# Mutating a nanobody against a SirA family protein

The target, a SirA family protein from Azospirillum: MSDHPLDTKGLQCPLPVLRARKAMKAIAVGDTLTVEATDPGSRKDFPAFCDATGNRLLSVEEVGGVLRFVIERLV

The starting nanobody, numbered sequentially along its chain: QVQLQESGGGLVEAGGSLRLSCLGSGLTSSFYRRGWFRQAPGKEREFVASILWSDGSTNYADSVKGRFTISRDNAKNTVYLQMSSLKPEDTAVYYCAGLDLNFEPVWGQGTQVTVSS

Computed backbone of the complex, before any changes:
Amino acid sequence: MSDHPLDTKGLQCPLPVLRARKAMKAIAVGDTLTVEATDPGSRKDFPAFCDATGNRLLSVEEVGGVLRFVIERLV
Amino acid sequence: QVQLQESGGGLVEAGGSLRLSCLGSGLTSSFYRRGWFRQAPGKEREFVASILWSDGSTNYADSVKGRFTISRDNAKNTVYLQMSSLKPEDTAVYYCAGLDLNFEPVWGQGTQVTVSS
């Protein structure tokens, strides 16, 4: 199981989730993608993305205005 | 099948205004987000504006903030881009875009906007 970072700080929605969509296709099933974002709309986009695509949102954290989403690829 | 159709492009003088429209047809109300991208000659396609369909919240590229406004008419399944204070740098093909409920992108064919100095 590997973790893959993705930096989308400074990008406005929907760009973070579109970048995450592309990145998810490039990692193995069972790997995680850790996305950093600053646009608050990401709090809606990433749960919706995981639900729609059948992947698991493991955690959501915010430190110093940076949101961090950890997503496990299940499919 | 879902299709997006842009209209309203054209030639406009710098400082002028133009309103683009994007009609969705087929599976209406099937989008998570709608928006606009643009591509100038010799450049990659760039984000302009988006609107979240559920609550109407908007996002704008820094280069257009304060000058462009995205809006929607749910009854007509239409998204608009009101462009004001246009600059020659805004010259591009403008693409309507949608992100469907499966997070798959849908693109229109594009409409040319040309801003003369």

All structures and effects were computed, and none was confirmed by experiment.

## CDR1 and CDR3 against the target helices

The R33K/F103L variant was predicted to bind far less avidly than the template, the best design so far and here the starting nanobody. In CDR1, Arg33 had formed a salt bridge with target Asp45, while Phe103 in CDR3 had nestled among target Val17, Ala48, Phe49 and Ala52. Although the mutations conserved charge and hydrophobicity, no reliable binding arrangement emerged, suggesting that shape mattered at one or both sites.

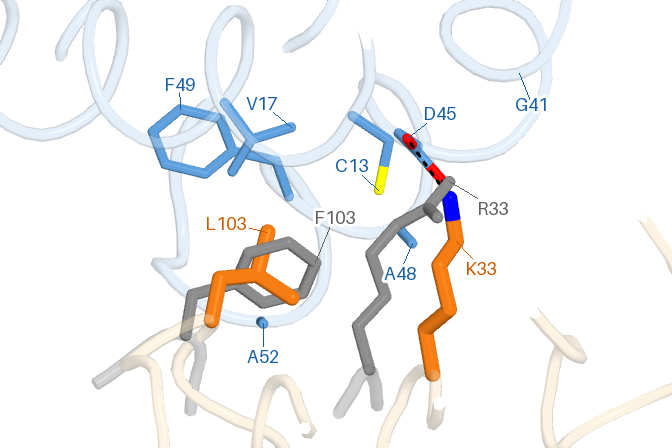
R33K/F103L near target Val17, Asp45 and Phe49, with old side chains in gray, new ones in orange and target residues in blue. Each close-up shows one of several predicted models, with close polar atoms joined by dashes; the text goes by what most predictions agree on, which may be fewer bonds.

Y32H/P105Q brought a predicted gain in complex formation and became the template. His32 in CDR1 kept a hydrogen bond to target Asp45 but gave up the tyrosine's bonds to the target backbone and its contact with Ala48. In CDR3, Gln105 lay against target Leu18, whereas proline had met Arg21. Additional packing by binder Arg33 and Leu52 may have contributed, but neither mutation could be credited separately.

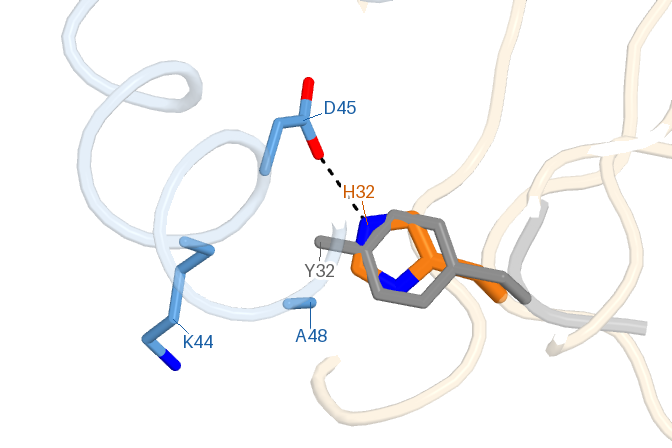
Y32H beside target Lys44, Asp45 and Ala48.

Once H32F/F103D was introduced, the nanobody became a far weaker binder in the prediction. It could not be placed on the target with confidence. Phe32 lacked a polar group for target Asp45, and Asp103 would have carried a charge into a hydrophobic pocket, where shedding water is costly.

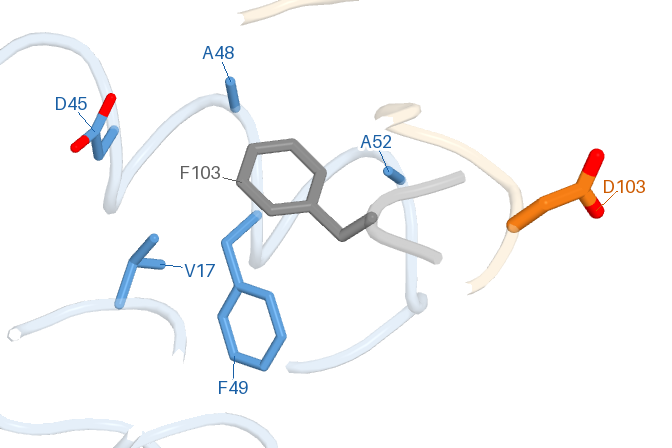
F103D superimposed on the earlier pose, among target Val17, Ala48, Phe49 and Ala52.

H32Y/R33Y/D100T seemed to help modelled binding and was carried forward. The restored Tyr32 again reached target Ala48 and the backbone of Lys44. Tyr33 exchanged the salt bridge with target Asp45 for a hydrogen bond while resting on Pro14, a plausible fit because aromatic rings pack well against proline. Binder Asn59 and Tyr60 gained hydrogen bonds to target Cys13 and Gln12, respectively. Position 100 in CDR3 made no lasting contact before or after.

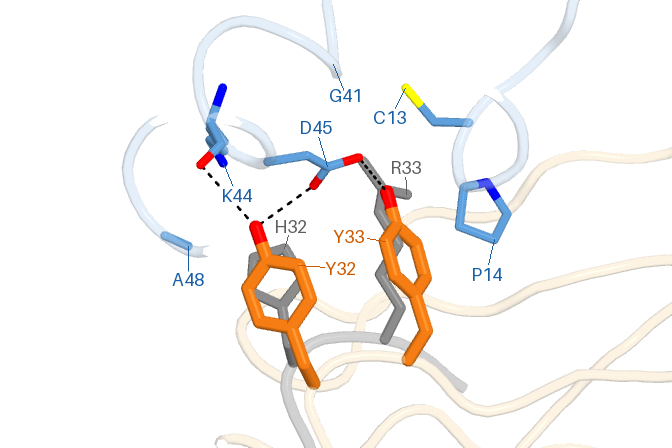
H32Y/R33Y with target Pro14, Lys44, Asp45 and Ala48.

## Polar contacts and the hydrophobic pocket

The D55N/F103P variant was expected to associate far less readily than the template, and its position on the target was uncertain. Asn55 removed the CDR2 charge that had paired with target Lys44. Pro103 removed the aromatic ring from the pocket and would also have constrained the loop backbone. Either could have caused the loss.

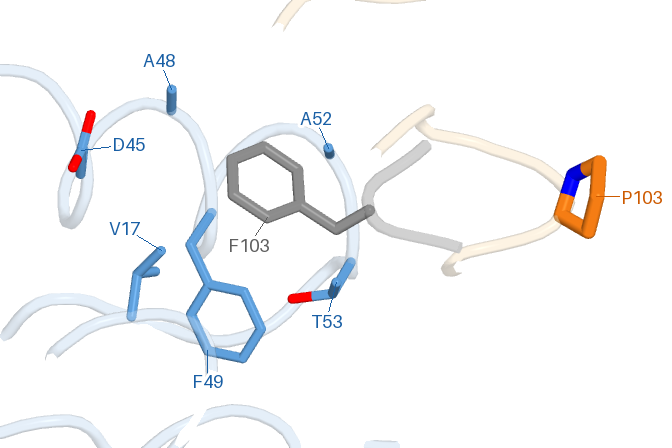
F103P overlaid on the earlier pose, near target Val17, Phe49 and Ala52.

Y32K/Y33K was predicted to bind much less avidly than the template. Both tyrosines had hydrogen-bonded to target Asp45, yet lysines, despite their complementary charge, gave no credible complex. Charge apparently could not replace ring packing against target Pro14 and Ala48.

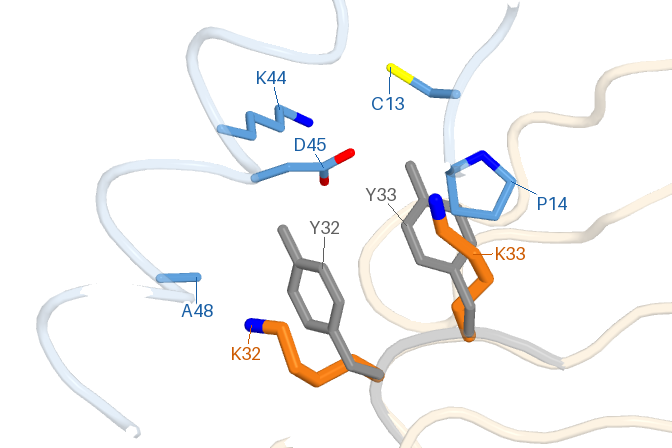
Y32K/Y33K placed on the earlier pose, beside target Pro14, Asp45 and Ala48.

For L101F/F103L, the computed consequence was a large loss in complex formation, with no dependable binding mode. Leu101 in CDR3 had only grazed target Ala52, whereas Phe103 had occupied the pocket. A ring at the margin seemingly could not make up for one taken from the center.

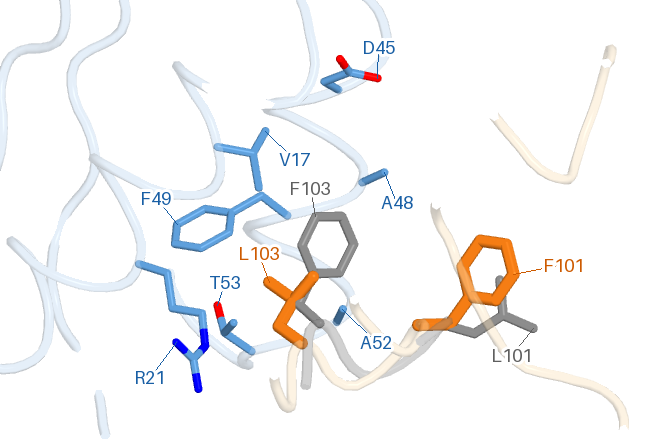
L101F/F103L with target Val17, Arg21, Phe49 and Ala52.

With Y32N/N59L in place, the nanobody was modelled as a far weaker binder, and its orientation was unresolved. Asn32 was probably too short to reproduce the tyrosine's contacts with target Lys44, Asp45 and Ala48. In CDR2, leucine's side chain could not supply the hydrogen bond that Asn59 had made to the backbone of target Cys13.

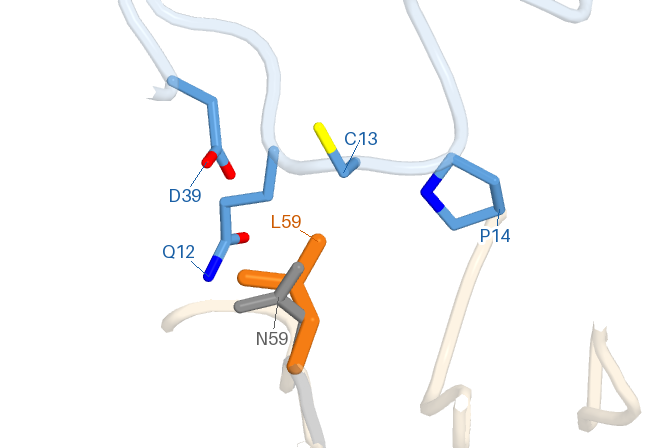
N59L superimposed on the earlier pose, near target Gln12, Cys13 and Pro14.

S50E/F103H appeared to hurt predicted binding severely and left no trustworthy pose. Ser50 in CDR2 had bonded to the backbone of target Cys13 and touched Pro14, a close approach that may not have accommodated glutamate. His103 retained a ring, but a smaller, more polar one, presumably less suited to the pocket.

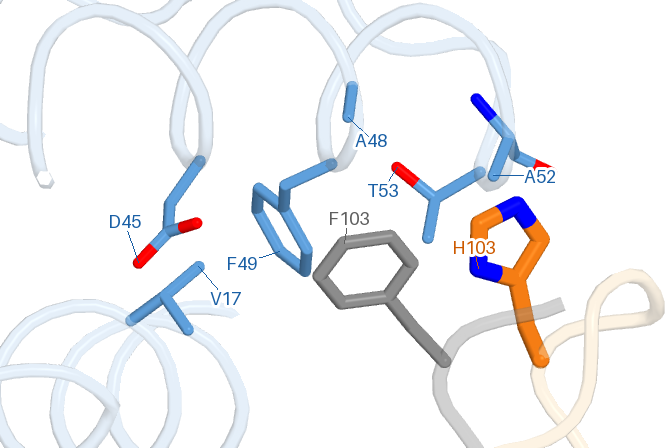
F103H overlaid on the earlier pose, among target Val17, Ala48, Phe49 and Ala52.

The L99G/F103T variant was computed to associate much less readily than the template. In CDR3, Gly99 lost the leucine's contact with target Leu18, and Thr103 kept only the backbone hydrogen bond to target Arg21. The nanobody shifted, and its Tyr33 lost the bond to target Asp45. Hydrophobic packing by CDR3 thus seemed to help hold CDR1 in register.

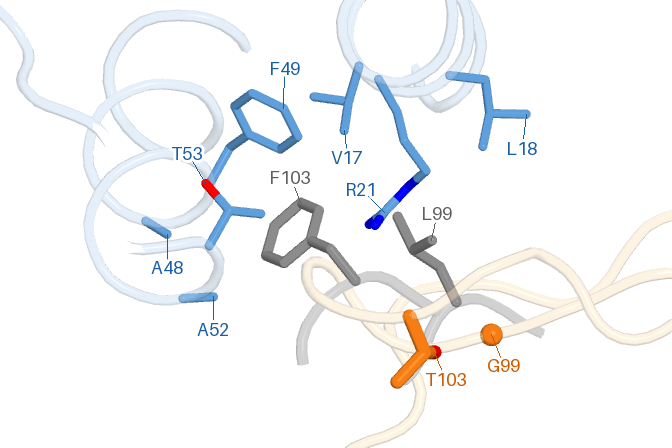
L99G/F103T with target Val17, Leu18, Arg21 and Phe49.

## Around target Pro14, Leu18 and Arg21

Y33W/N59Y was expected to bind far less avidly than the template. Trp33 lay against target Pro14 and Leu18 but no longer engaged Asp45. Tyr59 contacted target Gln12 and Cys13 without the asparagine's hydrogen bond, and binder Tyr32 lost its bond to the backbone of target Lys44. The larger rings apparently did not repay the lost polar contacts.

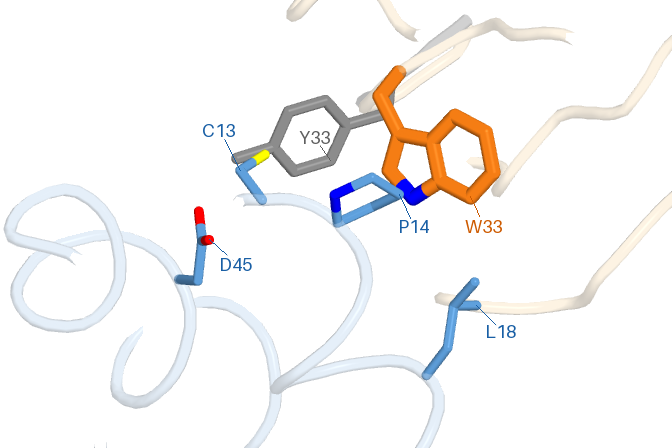
Y33W near target Pro14, Leu18 and Asp45.

N102E/F103V produced a steep predicted loss in complex formation, with no convincing placement on the target. Asn102 in CDR3 had merely brushed target Ala52 and Thr53. The likelier cause was therefore valine's inability to fill the pocket, although the new charge could not be ruled out.

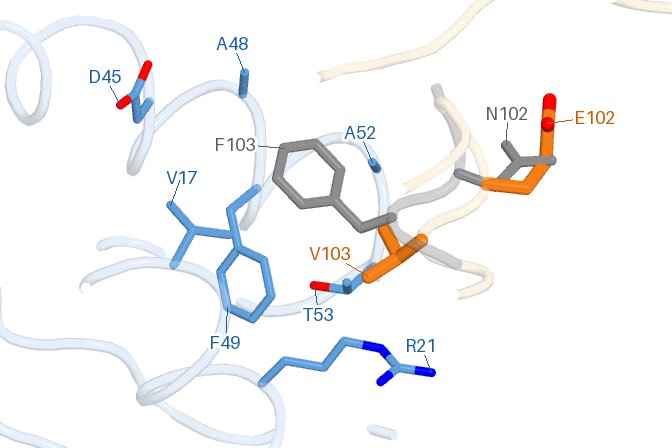
N102E/F103V with target Val17, Phe49, Ala52 and Thr53.

After S50G/L99Y was introduced, the nanobody became a much weaker binder by prediction, and its contacts could not be assigned reliably. Gly50 lacked the hydroxyl for bonding to the backbone of target Cys13, while Tyr99 may have been too bulky for the leucine's place against target Leu18.

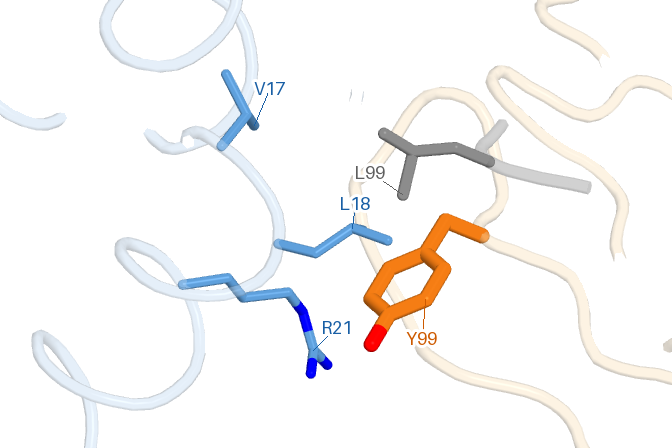
L99Y beside target Val17, Leu18 and Arg21.

N102H/Q105M seemed to help computed binding, and this variant became the template. His102 remained at the fringe of target Ala52 and Thr53, as asparagine had. Gln105 had only skimmed target Leu18 and Arg21 in the preceding template, but Met105 packed against both. A flexible, nonpolar side chain suits leucine and the aliphatic stem of arginine, making methionine the more plausible contributor, though it was not tested alone.

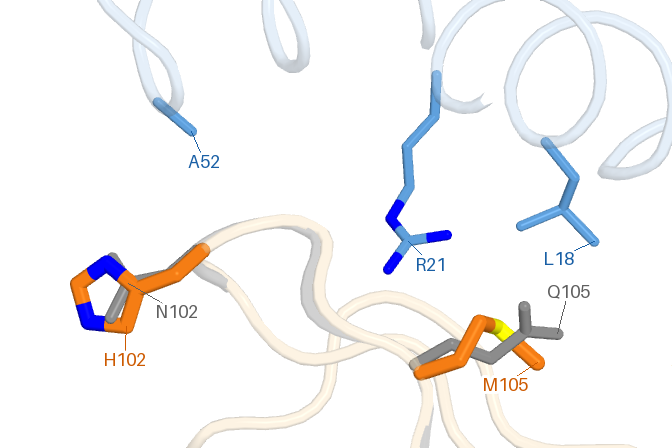
N102H/Q105M with target Leu18, Arg21 and Ala52.

The Y33I/L52I variant was predicted to associate far less readily than the template. Ile33 still touched target Pro14 but lost both packing and hydrogen bonding with Asp45. In CDR2, Ile52 met target Cys13, whereas leucine had lightly touched Lys44, and binder Asp55 lost its salt bridge to that lysine. The missing polar interactions offered a likely explanation.

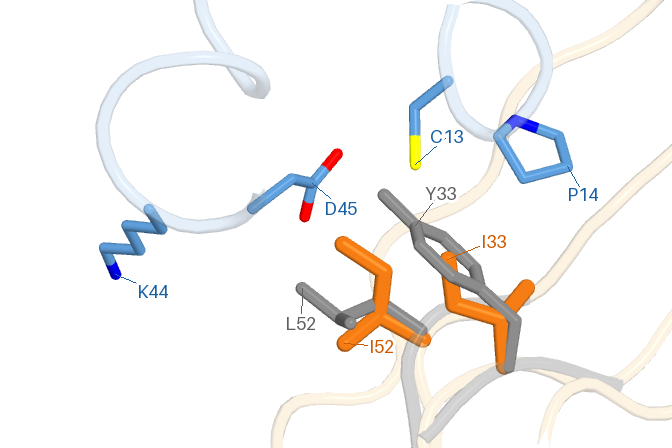
Y33I/L52I near target Cys13, Pro14, Lys44 and Asp45.

S50P/D55N/N59Y was modelled as binding much less avidly than the template. Pro50 lost the serine's hydrogen bond to target Cys13, and Asn55 no longer held target Lys44. Tyr59 did bond to the Cys13 backbone this time, but binder Tyr33 parted from target Asp45 and framework Phe37 from target Leu15, suggesting a widespread disturbance.

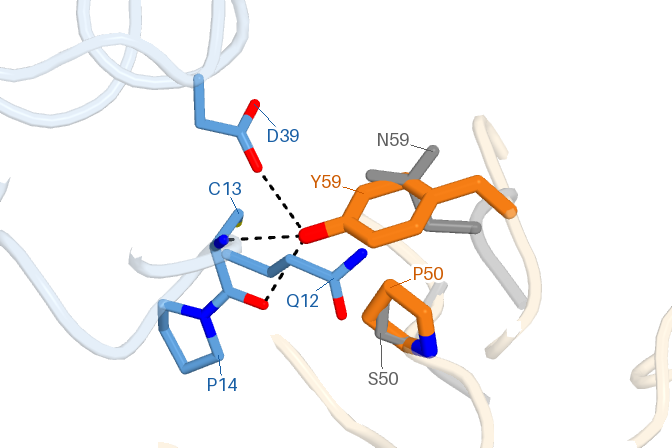
S50P/N59Y near target Gln12, Cys13 and Pro14, with the old binder superimposed on the new pose.

S50L/L101R/M105W led to a large computed loss in complex formation. Leu50 touched target Pro14 but made no hydrogen bond, and framework Phe37 and Phe47 lost contact with target Leu15 and Pro14, respectively, perhaps because leucine wedged the surfaces apart. Trp105 reached target Leu18 but not Arg21, while Arg101 stayed peripheral.

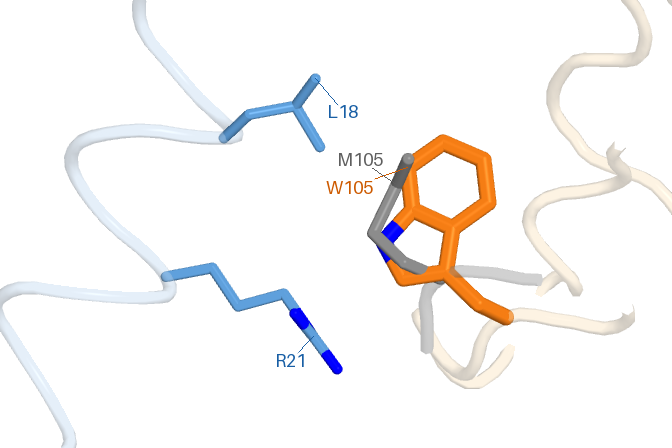
M105W beside target Leu18 and Arg21.

## The interface as a whole

The best design carried R33Y/D100T/N102H/P105M relative to the start. It was predicted to bind far better than the starting nanobody, through a confidently modelled interface.

Its sequence: QVQLQESGGGLVEAGGSLRLSCLGSGLTSSFYYRGWFRQAPGKEREFVASILWSDGSTNYADSVKGRFTISRDNAKNTVYLQMSSLKPEDTAVYYCAGLTLHFEMVWGQGTQVTVSS

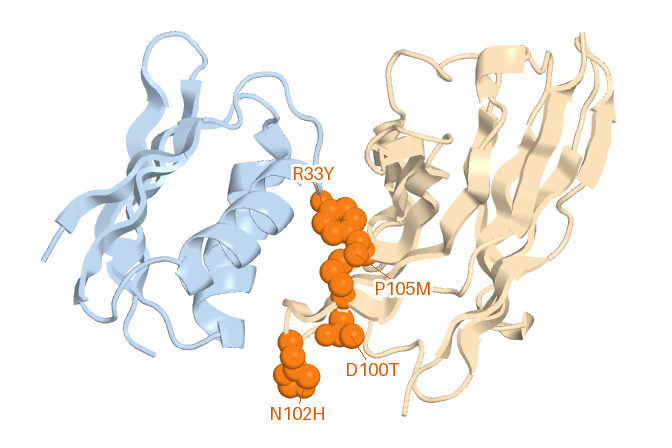
The final complex, with the target in pale blue, the binder in pale orange and side chains differing from the start as orange spheres.

The predictions favored a binder with Phe103 in the pocket formed by target Val17, Ala48, Phe49 and Ala52, supported by nonpolar Leu99 and Met105 over target Leu18. They also favored Tyr32 and Tyr33, which combined ring packing with hydrogen bonds to target Asp45. In CDR2, small polar Ser50 and Asn59 suited the backbone of target Cys13, and acidic Asp55 complemented target Lys44. Framework Phe37 and Phe47 covered target Leu15, and the backbone of Tyr60 held target Gln12.

The predictions argued against replacing Phe103 with smaller or more polar residues, putting lysine, isoleucine or tryptophan at binder position 33, changing Ser50 or Leu99, or neutralizing Asp55. Because every variant combined mutations, each of these single-position preferences remained an inference.